Tuning an antibody against a Pseudomonas adhesin

An antibody approaching this site on a Pseudomonas adhesin had a mixed chemical problem to solve. Oily side chains on the target's strands and helices lay beside amides, hydroxyls and charges. Covering the oily patches can pay well, but polar groups buried along the way need partners to replace the water they lose.

The target sequence, possibly one domain of the protein, was: MKRLGVPDNAAGRQMLTDHLTRSAKTDGNLINAFSNQYGKFEVRESLFMGPSGKAANFQSTFQVLDDGSRKLSTVIPLH

The starting antibody Fv was: VH: EVQLVESGGGLVQPGGSLRLSCAASGFTFSSYFMVWVRQAPGKGLEWVAFISRKGSSTYYADTMKGRFTISRDNSKNTLYLQMNSLRAEDTAVYYCTRLPRGMSDLDVWGQGTLVTVSS VL: DIQMTQSPSSLSASVGDRVTITCSASSSVLDVYWYQQKPGKSPKPWIYRTSDLASGVPSRFSGSGSGTDFTLTISSLQPEDFATYYCQHNWLARSTFGQGTKVEIK

In silico complex, binder last:
Amino acid sequence: MKRLGVPDNAAGRQMLTDHLTRSAKTDGNLINAFSNQYGKFEVRESLFMGPSGKAANFQSTFQVLDDGSRKLSTVIPLH
Amino acid sequence: EVQLVESGGGLVQPGGSLRLSCAASGFTFSSYFMVWVRQAPGKGLEWVAFISRKGSSTYYADTMKGRFTISRDNSKNTLYLQMNSLRAEDTAVYYCTRLPRGMSDLDVWGQGTLVTVSS
Amino acid sequence: DIQMTQSPSSLSASVGDRVTITCSASSSVLDVYWYQQKPGKSPKPWIYRTSDLASGVPSRFSGSGSGTDFTLTISSLQPEDFATYYCQHNWLARSTFGQGTKVEIK
């Protein structure tokens, strides 16, 4: 996250969370979907460009709630 | 039955090295992220390291960085922790644990293996 | 990094008491996870994503909170609830545990 210019604080976490939340509404970035005892999930991949102008790929997993909305569950940086 | 069984713990002198193993059974090992967590005697849980499904991405707690290496052999259903330059503060029970798909909780834990670093 | 501070470090209470354990993050986090650990045993998942009980966890347990302050509550303490409880924050493949809260039955 430092390489991207994202602060190591609540503002930085919100910055990434806002990006990932927007990516959950984007067509064409879904790479997997599954269900288990915890619920229904979608896995998405997105490119985030940080304030530094550098970018990284993130794999994010969202729970699909009964009303169709997505709740961010996990985030894994690729590389 | 889903199981994780750690081995390789023991007594080692400061500055020494030790390799821990974790044998996985009852699930498709290569489909899961894996984690090491440790617990010093009478103390709390401390996250040690994370490894991706194929082993291509690894992350470490800052206090272990450069000294410990997490790895896996998916053909043997085995997770490893190579520990070098051991210090007295590394004395702990080391747990192998699994992240379930979709969640960030650690759903399956081994019984742990004790590492004692003492002169 | 986020620091997770649990309070109290230990407590002693009677069967039937309402018990509340807190977990405070050094800055705002999305969710916390809770684990129960009994002496000589490995930790068990107890509450995931702040408020969802793990399978087999009695309904007397509940979790709540947001931002920096999270709680685990036992509405009516039972003898089998003697254990140490840990909260955990996970972000970007990294994890931080609270120091634990030991619950003793009088």

All structures and binding outcomes here were computed, and none was measured. Antibody residues are marked HC (heavy chain) or LC (light chain), and unmarked residues belong to the target. Numbering runs sequentially along each chain, without an antibody numbering scheme.

In the starting model, LC Trp91 and LC Leu92 of CDR-L3 nestled against Leu16 and Val75, while HC Phe33 and HC Phe50 covered Ile76. CDR-H3 reached toward Phe34, Tyr38 and Phe41. This design served as the current lead at the outset, and each mutant was built on and compared with the lead of the moment.

1. HC R101N with LC W91D was predicted to weaken binding severely. HC Arg101, in CDR-H3, had rested on Phe34 and made a backbone hydrogen bond to Asn36, and LC Trp91 had lain against Arg13, Leu16 and Val75. The mutant could not be placed reliably on the target. Trading a broad indole for a small carboxylate beside oily residues was plausibly costly, although either substitution could have been responsible.

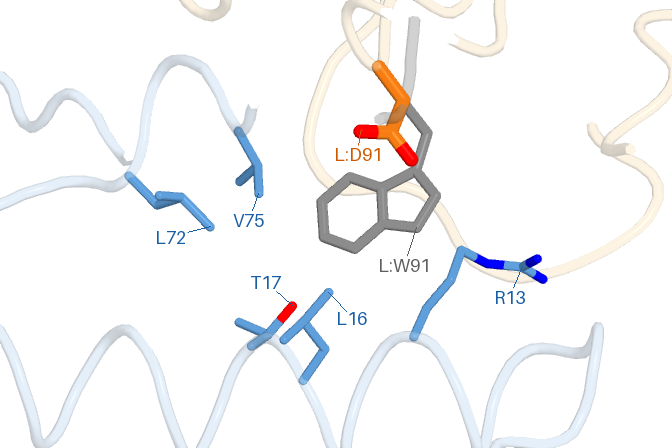
LC W91D is shown in an overlay near Arg13, Leu16 and Val75, with the old side chain gray, the new one orange and target residues blue. Only one of the repeated predictions is pictured each time, with dashes for its possible hydrogen bonds; some don't hold up in repeat predictions, and the text doesn't count them.

2. HC G102F scored about level with the current lead and was not kept. The CDR-H3 glycine had offered a backbone hydrogen bond to Ser73. Phenylalanine bonded through its backbone to Thr61 instead and laid its ring against Asn32, Phe34 and Val43, while HC Arg101 lost its hold on Phe34. The loop apparently had room for a ring, but exchanged one set of contacts for another.

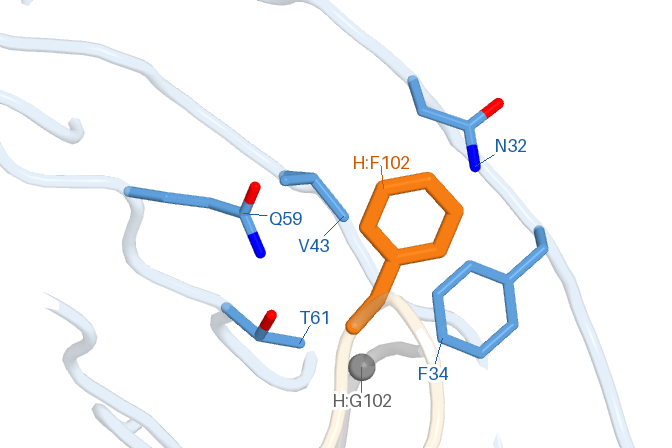
An overlay shows HC G102F with Asn32, Phe34, Val43 and Thr61.

3. Combining HC G102A and LC S51E left predicted binding essentially unchanged, and the lead stayed. HC Ala102 preserved the backbone bond to Ser73 and brought a methyl group up to Phe34 and Phe41. LC position 51, in CDR-L2, had no consistent contact as either serine or glutamate. New hydrogen bonds from HC Ser57 to the His79 backbone and from the HC Arg101 backbone to Thr61 brought no net benefit.

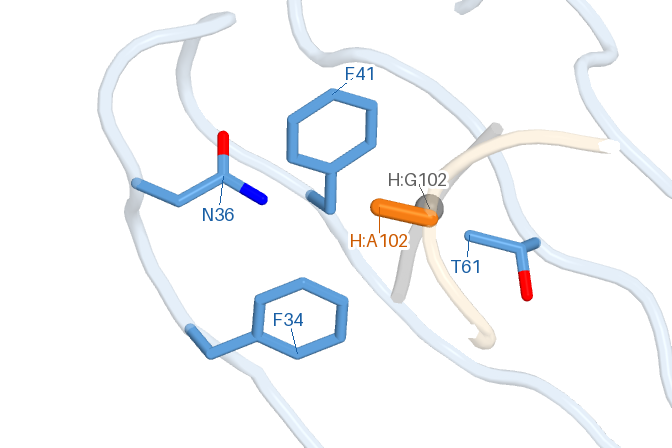
HC G102A appears among Phe34, Asn36, Phe41 and Thr61.

4. LC A54P was computed to be favorable and became the current lead. The CDR-L2 alanine had made no lasting contact, and proline only grazed Gln37 and Tyr38. Farther off, HC Ser57 picked up Leu78 and the His79 backbone, and the HC Gly102 backbone left Ser73 and bonded to Thr61. HC Arg101 slipped off Phe34, as did HC Met103 from Phe41. Proline restricts backbone motion and may have steadied its loop, since its own faint contacts hardly explained the gain.

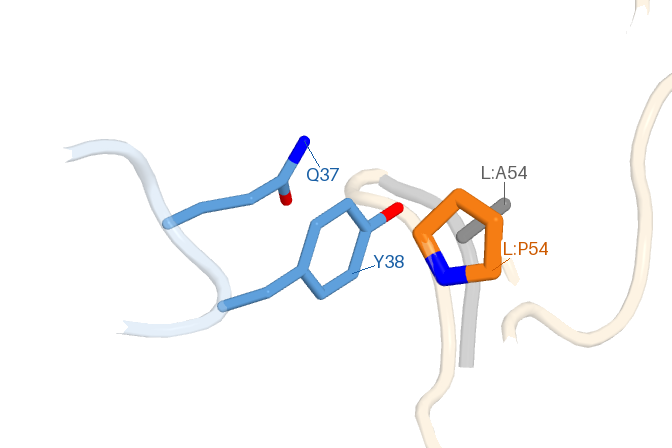
An overlay shows LC A54P beside Gln37 and Tyr38.

5. The conservative substitution LC D31E gave a poorer predicted binder. The CDR-L1 aspartate had just brushed Lys71, and glutamate made similarly faint contact with Lys71 and Ser73. The LC Ser28 backbone gained a bond to Arg13, but packing was lost between HC Ser57 and Leu78, HC Met103 and Phe34, and LC Asp52 and Tyr38. With the charge unchanged, the extra methylene may have disturbed the wider fit.

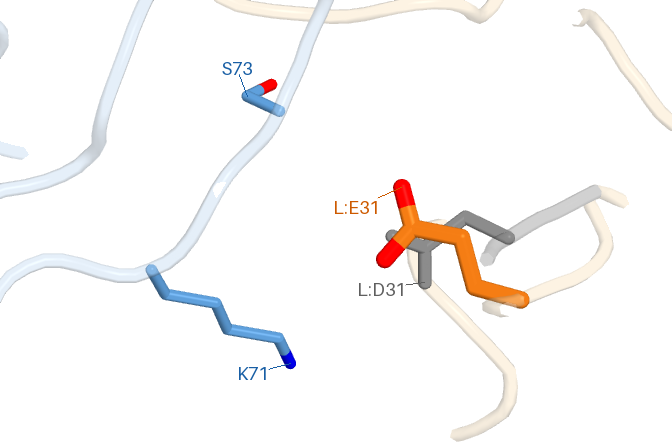
LC D31E is drawn with Lys71 and Ser73.

6. LC Y48E together with LC S55Y scored below the current lead. The framework residue LC Tyr48 had packed against Tyr38, and glutamate replaced that contact with a hydrogen bond. In CDR-L2, LC Ser55 had bonded through its backbone to Gln37, which the new tyrosine merely skimmed. LC Arg49 gained Phe41 and the LC Leu53 backbone bonded to Gln37 and Tyr38, without making up the difference. Losing the aromatic pairing was a possible cause, though the two substitutions were not separated.

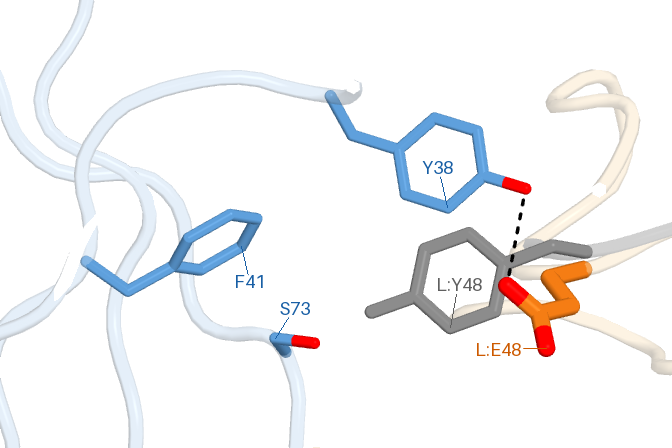
LC Y48E sits with Tyr38, Phe41 and Ser73 in this view.

7. The pair LC D31N and LC L92V was inferior by the score. LC Asn31 gave up both the negative charge and the light touch on Lys71. LC Leu92 had reached Met1, Leu16, Phe58, Val75 and Pro77, and shared a backbone hydrogen bond with Val75. The shorter valine retained packing on Met1, Val75 and Pro77 but lost the rest, suggesting an underfilled pocket, although the lost charge may also have mattered. New bonds from LC Ser28 to Arg13 and LC Tyr48 to Ser73 did not compensate.

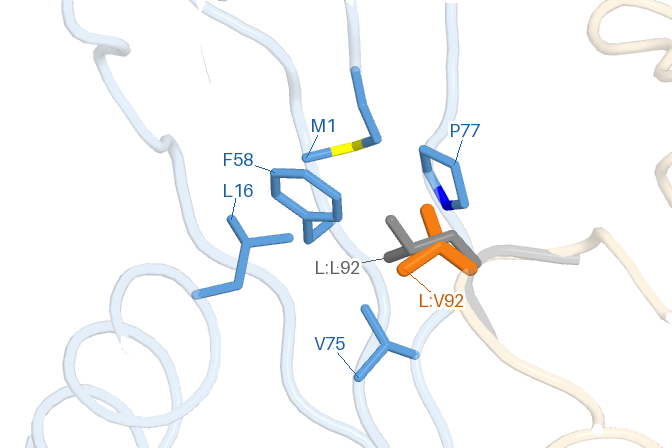
LC L92V is shown among Met1, Leu16, Phe58, Val75 and Pro77.

8. On its own, LC L92P was computed to be highly unfavorable. Where leucine had filled the hydrophobic pocket and paired its backbone with Val75, the proline mutant yielded no trustworthy binding geometry. Proline has a short reach, lacks an amide hydrogen and constrains the chain, so it may have spoiled both packing and backbone pairing. That reading also fitted the milder setback of the valine mutant.

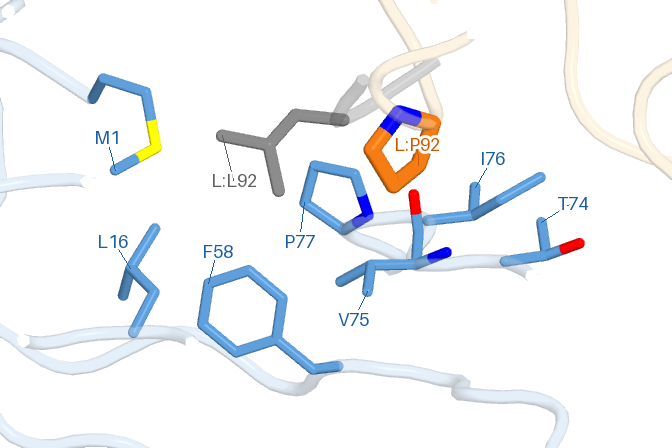
An overlay shows LC L92P with Leu16, Phe58, Val75 and Pro77.

9. HC R101K plus HC G102D was predicted to strengthen binding, and both were carried forward. HC Arg101 had by then been only skirting Asn32, Phe34 and Gln59, whereas lysine settled onto Phe34. HC Asp102 kept the glycine's backbone bonds to Thr61 and Thr74 and added packing on Phe34 and Phe41. HC Met103 moved from Phe34 to Gln59, Ser60 and Ile76. The pair seemed to seat CDR-H3 better along the strands, but neither substitution could be credited alone.

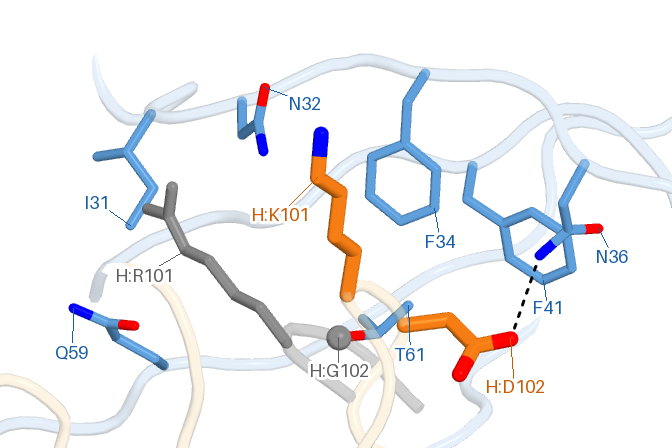
HC G102D and HC R101K are drawn with Asn32, Phe34, Asn36, Phe41 and Thr61.

10. LC S55A was computed to be roughly neutral and was not adopted. Alanine made the same backbone hydrogen bond to Gln37 as serine. The hydroxyl therefore appeared dispensable, with either small residue supporting a bond that the bulky tyrosine in mutant 6 had not made.

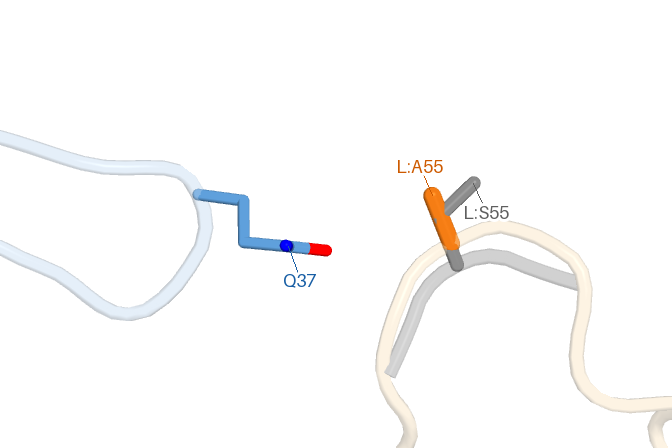
LC S55A is shown next to Gln37.

11. HC F33Y with LC N90R proved superior by the score and became the current lead. In CDR-H1, HC Phe33 had touched Ile76 and Leu78, and tyrosine kept only Ile76. In CDR-L3, LC Asn90 had grazed Thr74, while arginine found no regular partner. The gains lay in CDR-H3, where HC Met103 reached Thr74, HC Ser104 packed on Tyr38, and HC Asp105 hydrogen-bonded to Tyr38. Meanwhile HC Phe50 left Ile76, HC Arg53 left Gln59 and HC Ser57 left Leu78. The benefit was probably indirect and could not be assigned to either substitution.

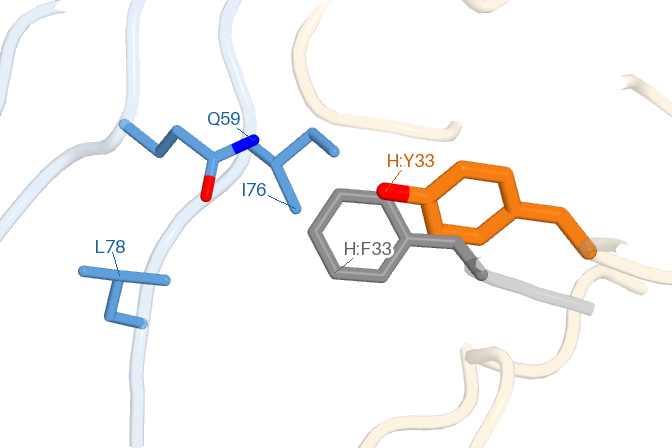
HC F33Y appears with Gln59, Ile76 and Leu78.

12. HC D102Y and LC L53F together scored far below the current lead. In that lead, HC Asp102 packed on Phe34 and hydrogen-bonded to Asn36. Tyrosine lost the Asn36 bond and spread over Asn32, Phe34, Val43 and Gln59, with backbone bonds to Thr61 and Thr74. HC Met103 shifted from Thr74 and Ile76 to Phe34 and Phe41, and HC Tyr59 came off Pro77. LC position 53, in CDR-L2, only brushed Gln37 and Tyr38 before and after. A ring at HC 102 had been tolerated in mutant 2, so the loss may have reflected removal of the aspartate from a rearranged loop, or the LC substitution.

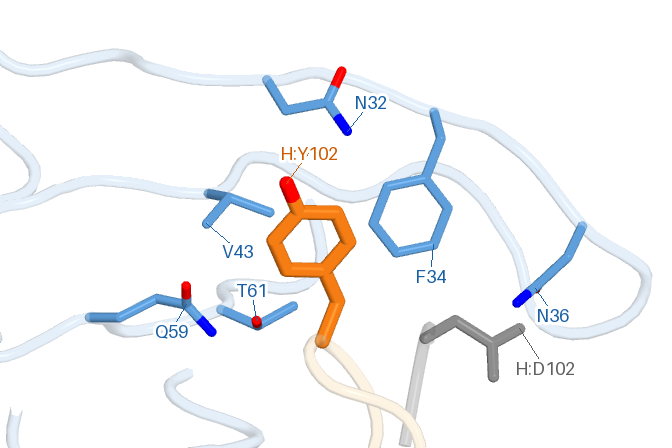
HC D102Y is drawn among Asn32, Phe34, Asn36, Val43 and Gln59.

13. HC D105Y paired with LC W91S made a much poorer predicted binder. HC Asp105 had both packed against and bonded to Tyr38, and LC Trp91 had covered Arg13, Leu16 and Val75. No dependable complex emerged for the mutant. As in mutant 1, this coincided with a small polar residue replacing the tryptophan, which suggested that the indole was an anchor, though it was never changed alone.

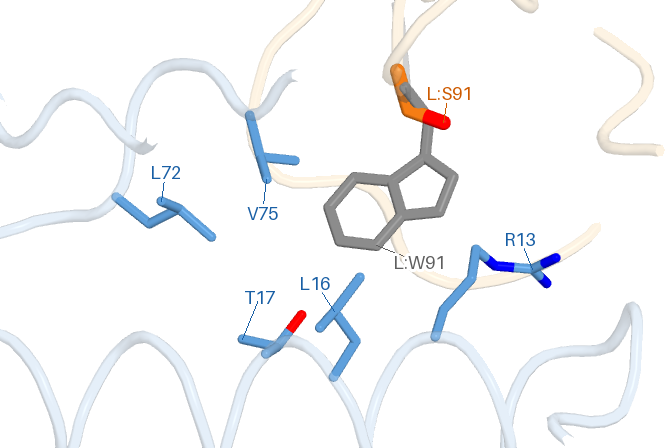
An overlay shows LC W91S near Arg13, Leu16 and Val75.

14. Introducing LC S28D and LC P54D was predicted to weaken binding sharply. LC position 28, in CDR-L1, stayed at the fringe of Arg13, and the new carboxylate formed no salt bridge. LC Pro54 had come to pack on Tyr38, and aspartate offered a hydrogen bond instead. HC Asp105 also stopped packing on Tyr38, and LC Ser55 lost its bond to Gln37. As in mutant 6, a polar bond seemed a poor exchange for close cover of the Tyr38 ring, though both mutants carried another substitution.

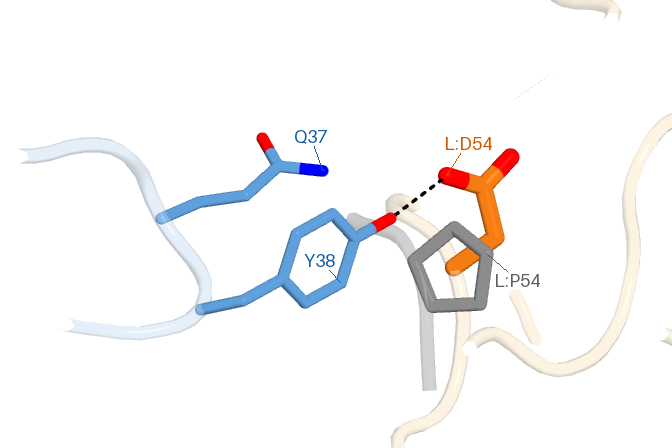
LC P54D is shown beside Gln37 and Tyr38.

15. The single substitution LC Y48M was markedly inferior by the score. Methionine still packed on Tyr38, as tyrosine had, but HC Asp105 lost its contacts there and LC Arg49 lost its bond to Gln63. Gains from HC Tyr33 to Gln59 and HC Phe50 to Ile76 did not offset this. Together with the glutamate mutant, the result implied that a rigid phenol ring organized this corner better than a flexible chain, whether oily or charged.

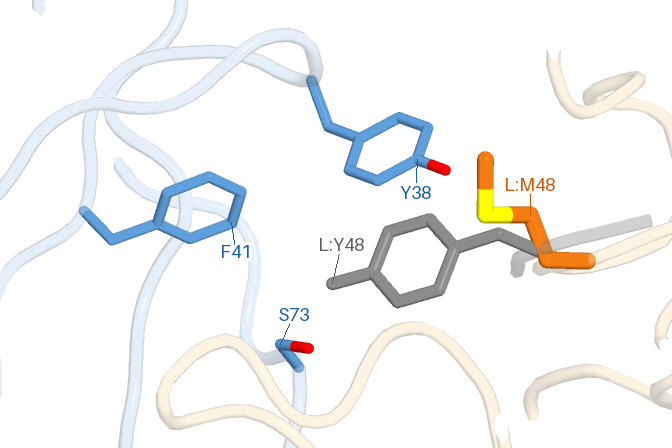
LC Y48M appears with Tyr38, Phe41 and Ser73.

16. HC Y33N with HC D105T was computed to be strongly unfavorable. HC Tyr33 had packed on Ile76, which the smaller asparagine scarcely reached. HC Thr105 made no sustained contact, forfeiting the aspartate's packing and hydrogen bond to Tyr38. Two separate footholds were eroded at once, so their shares of the loss remained unknown.

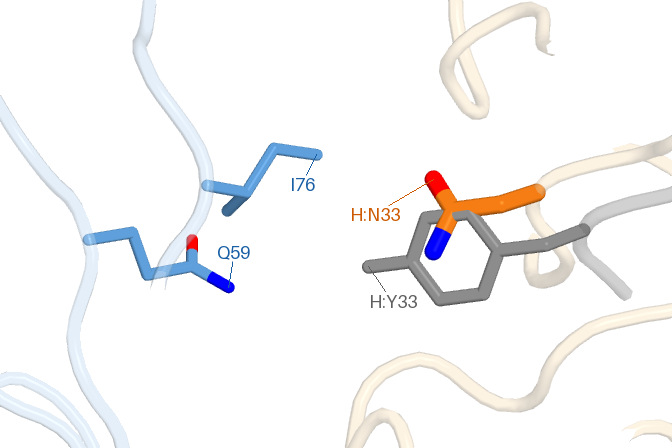
HC Y33N is drawn with Gln59 and Ile76.

The best design overall was mutant 11, which carried HC F33Y, R101K and G102D along with LC A54P and N90R. It scored far above the starting antibody, and its interface was predicted with confidence.

Its sequence was: VH: EVQLVESGGGLVQPGGSLRLSCAASGFTFSSYYMVWVRQAPGKGLEWVAFISRKGSSTYYADTMKGRFTISRDNSKNTLYLQMNSLRAEDTAVYYCTRLPKDMSDLDVWGQGTLVTVSS VL: DIQMTQSPSSLSASVGDRVTITCSASSSVLDVYWYQQKPGKSPKPWIYRTSDLPSGVPSRFSGSGSGTDFTLTISSLQPEDFATYYCQHRWLARSTFGQGTKVEIK

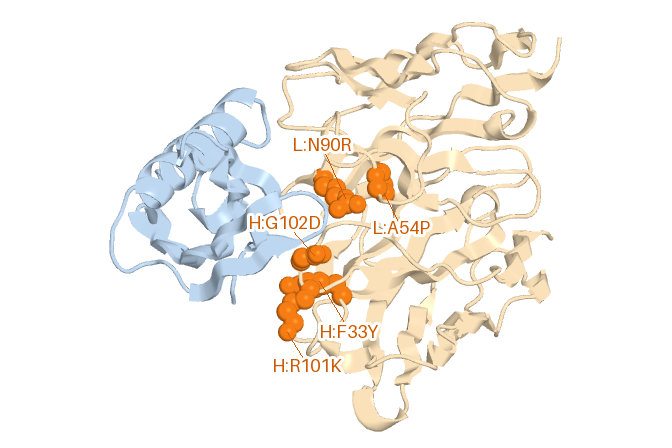
The whole final complex is shown with the target pale blue, the antibody pale orange and the side chains that differ from the start as orange spheres.

For this target, the predictions favored large hydrophobic side chains in CDR-L3: tryptophan at LC 91 against Arg13, Leu16 and Val75, and leucine at LC 92, long enough to reach Phe58 and able to pair its backbone with Val75. Around Tyr38 they favored tyrosine at LC 48 and proline at LC 54, with a hydrogen bond from HC Asp105. The preferred heavy chain placed an aromatic ring at HC 33 on Ile76, HC Met103 on Thr74 and Ile76, and HC Asp102, introduced with HC Lys101, against Phe34 and Asn36. At the rim, aspartate was favored at LC 31, where it formed a salt bridge with Lys71 in the final model, and either serine or alanine served at LC 55.

The predictions disfavored shrinking the hydrophobic anchors, putting proline at LC 92, removing the ring at LC 48, and swapping packing on Tyr38 for a carboxylate's hydrogen bond. Extra bulk at HC 102 brought no computed gain. Since many of these preferences came from paired substitutions, the firmest were those tested alone: LC Asp31, LC Tyr48, LC Pro54 and LC Leu92.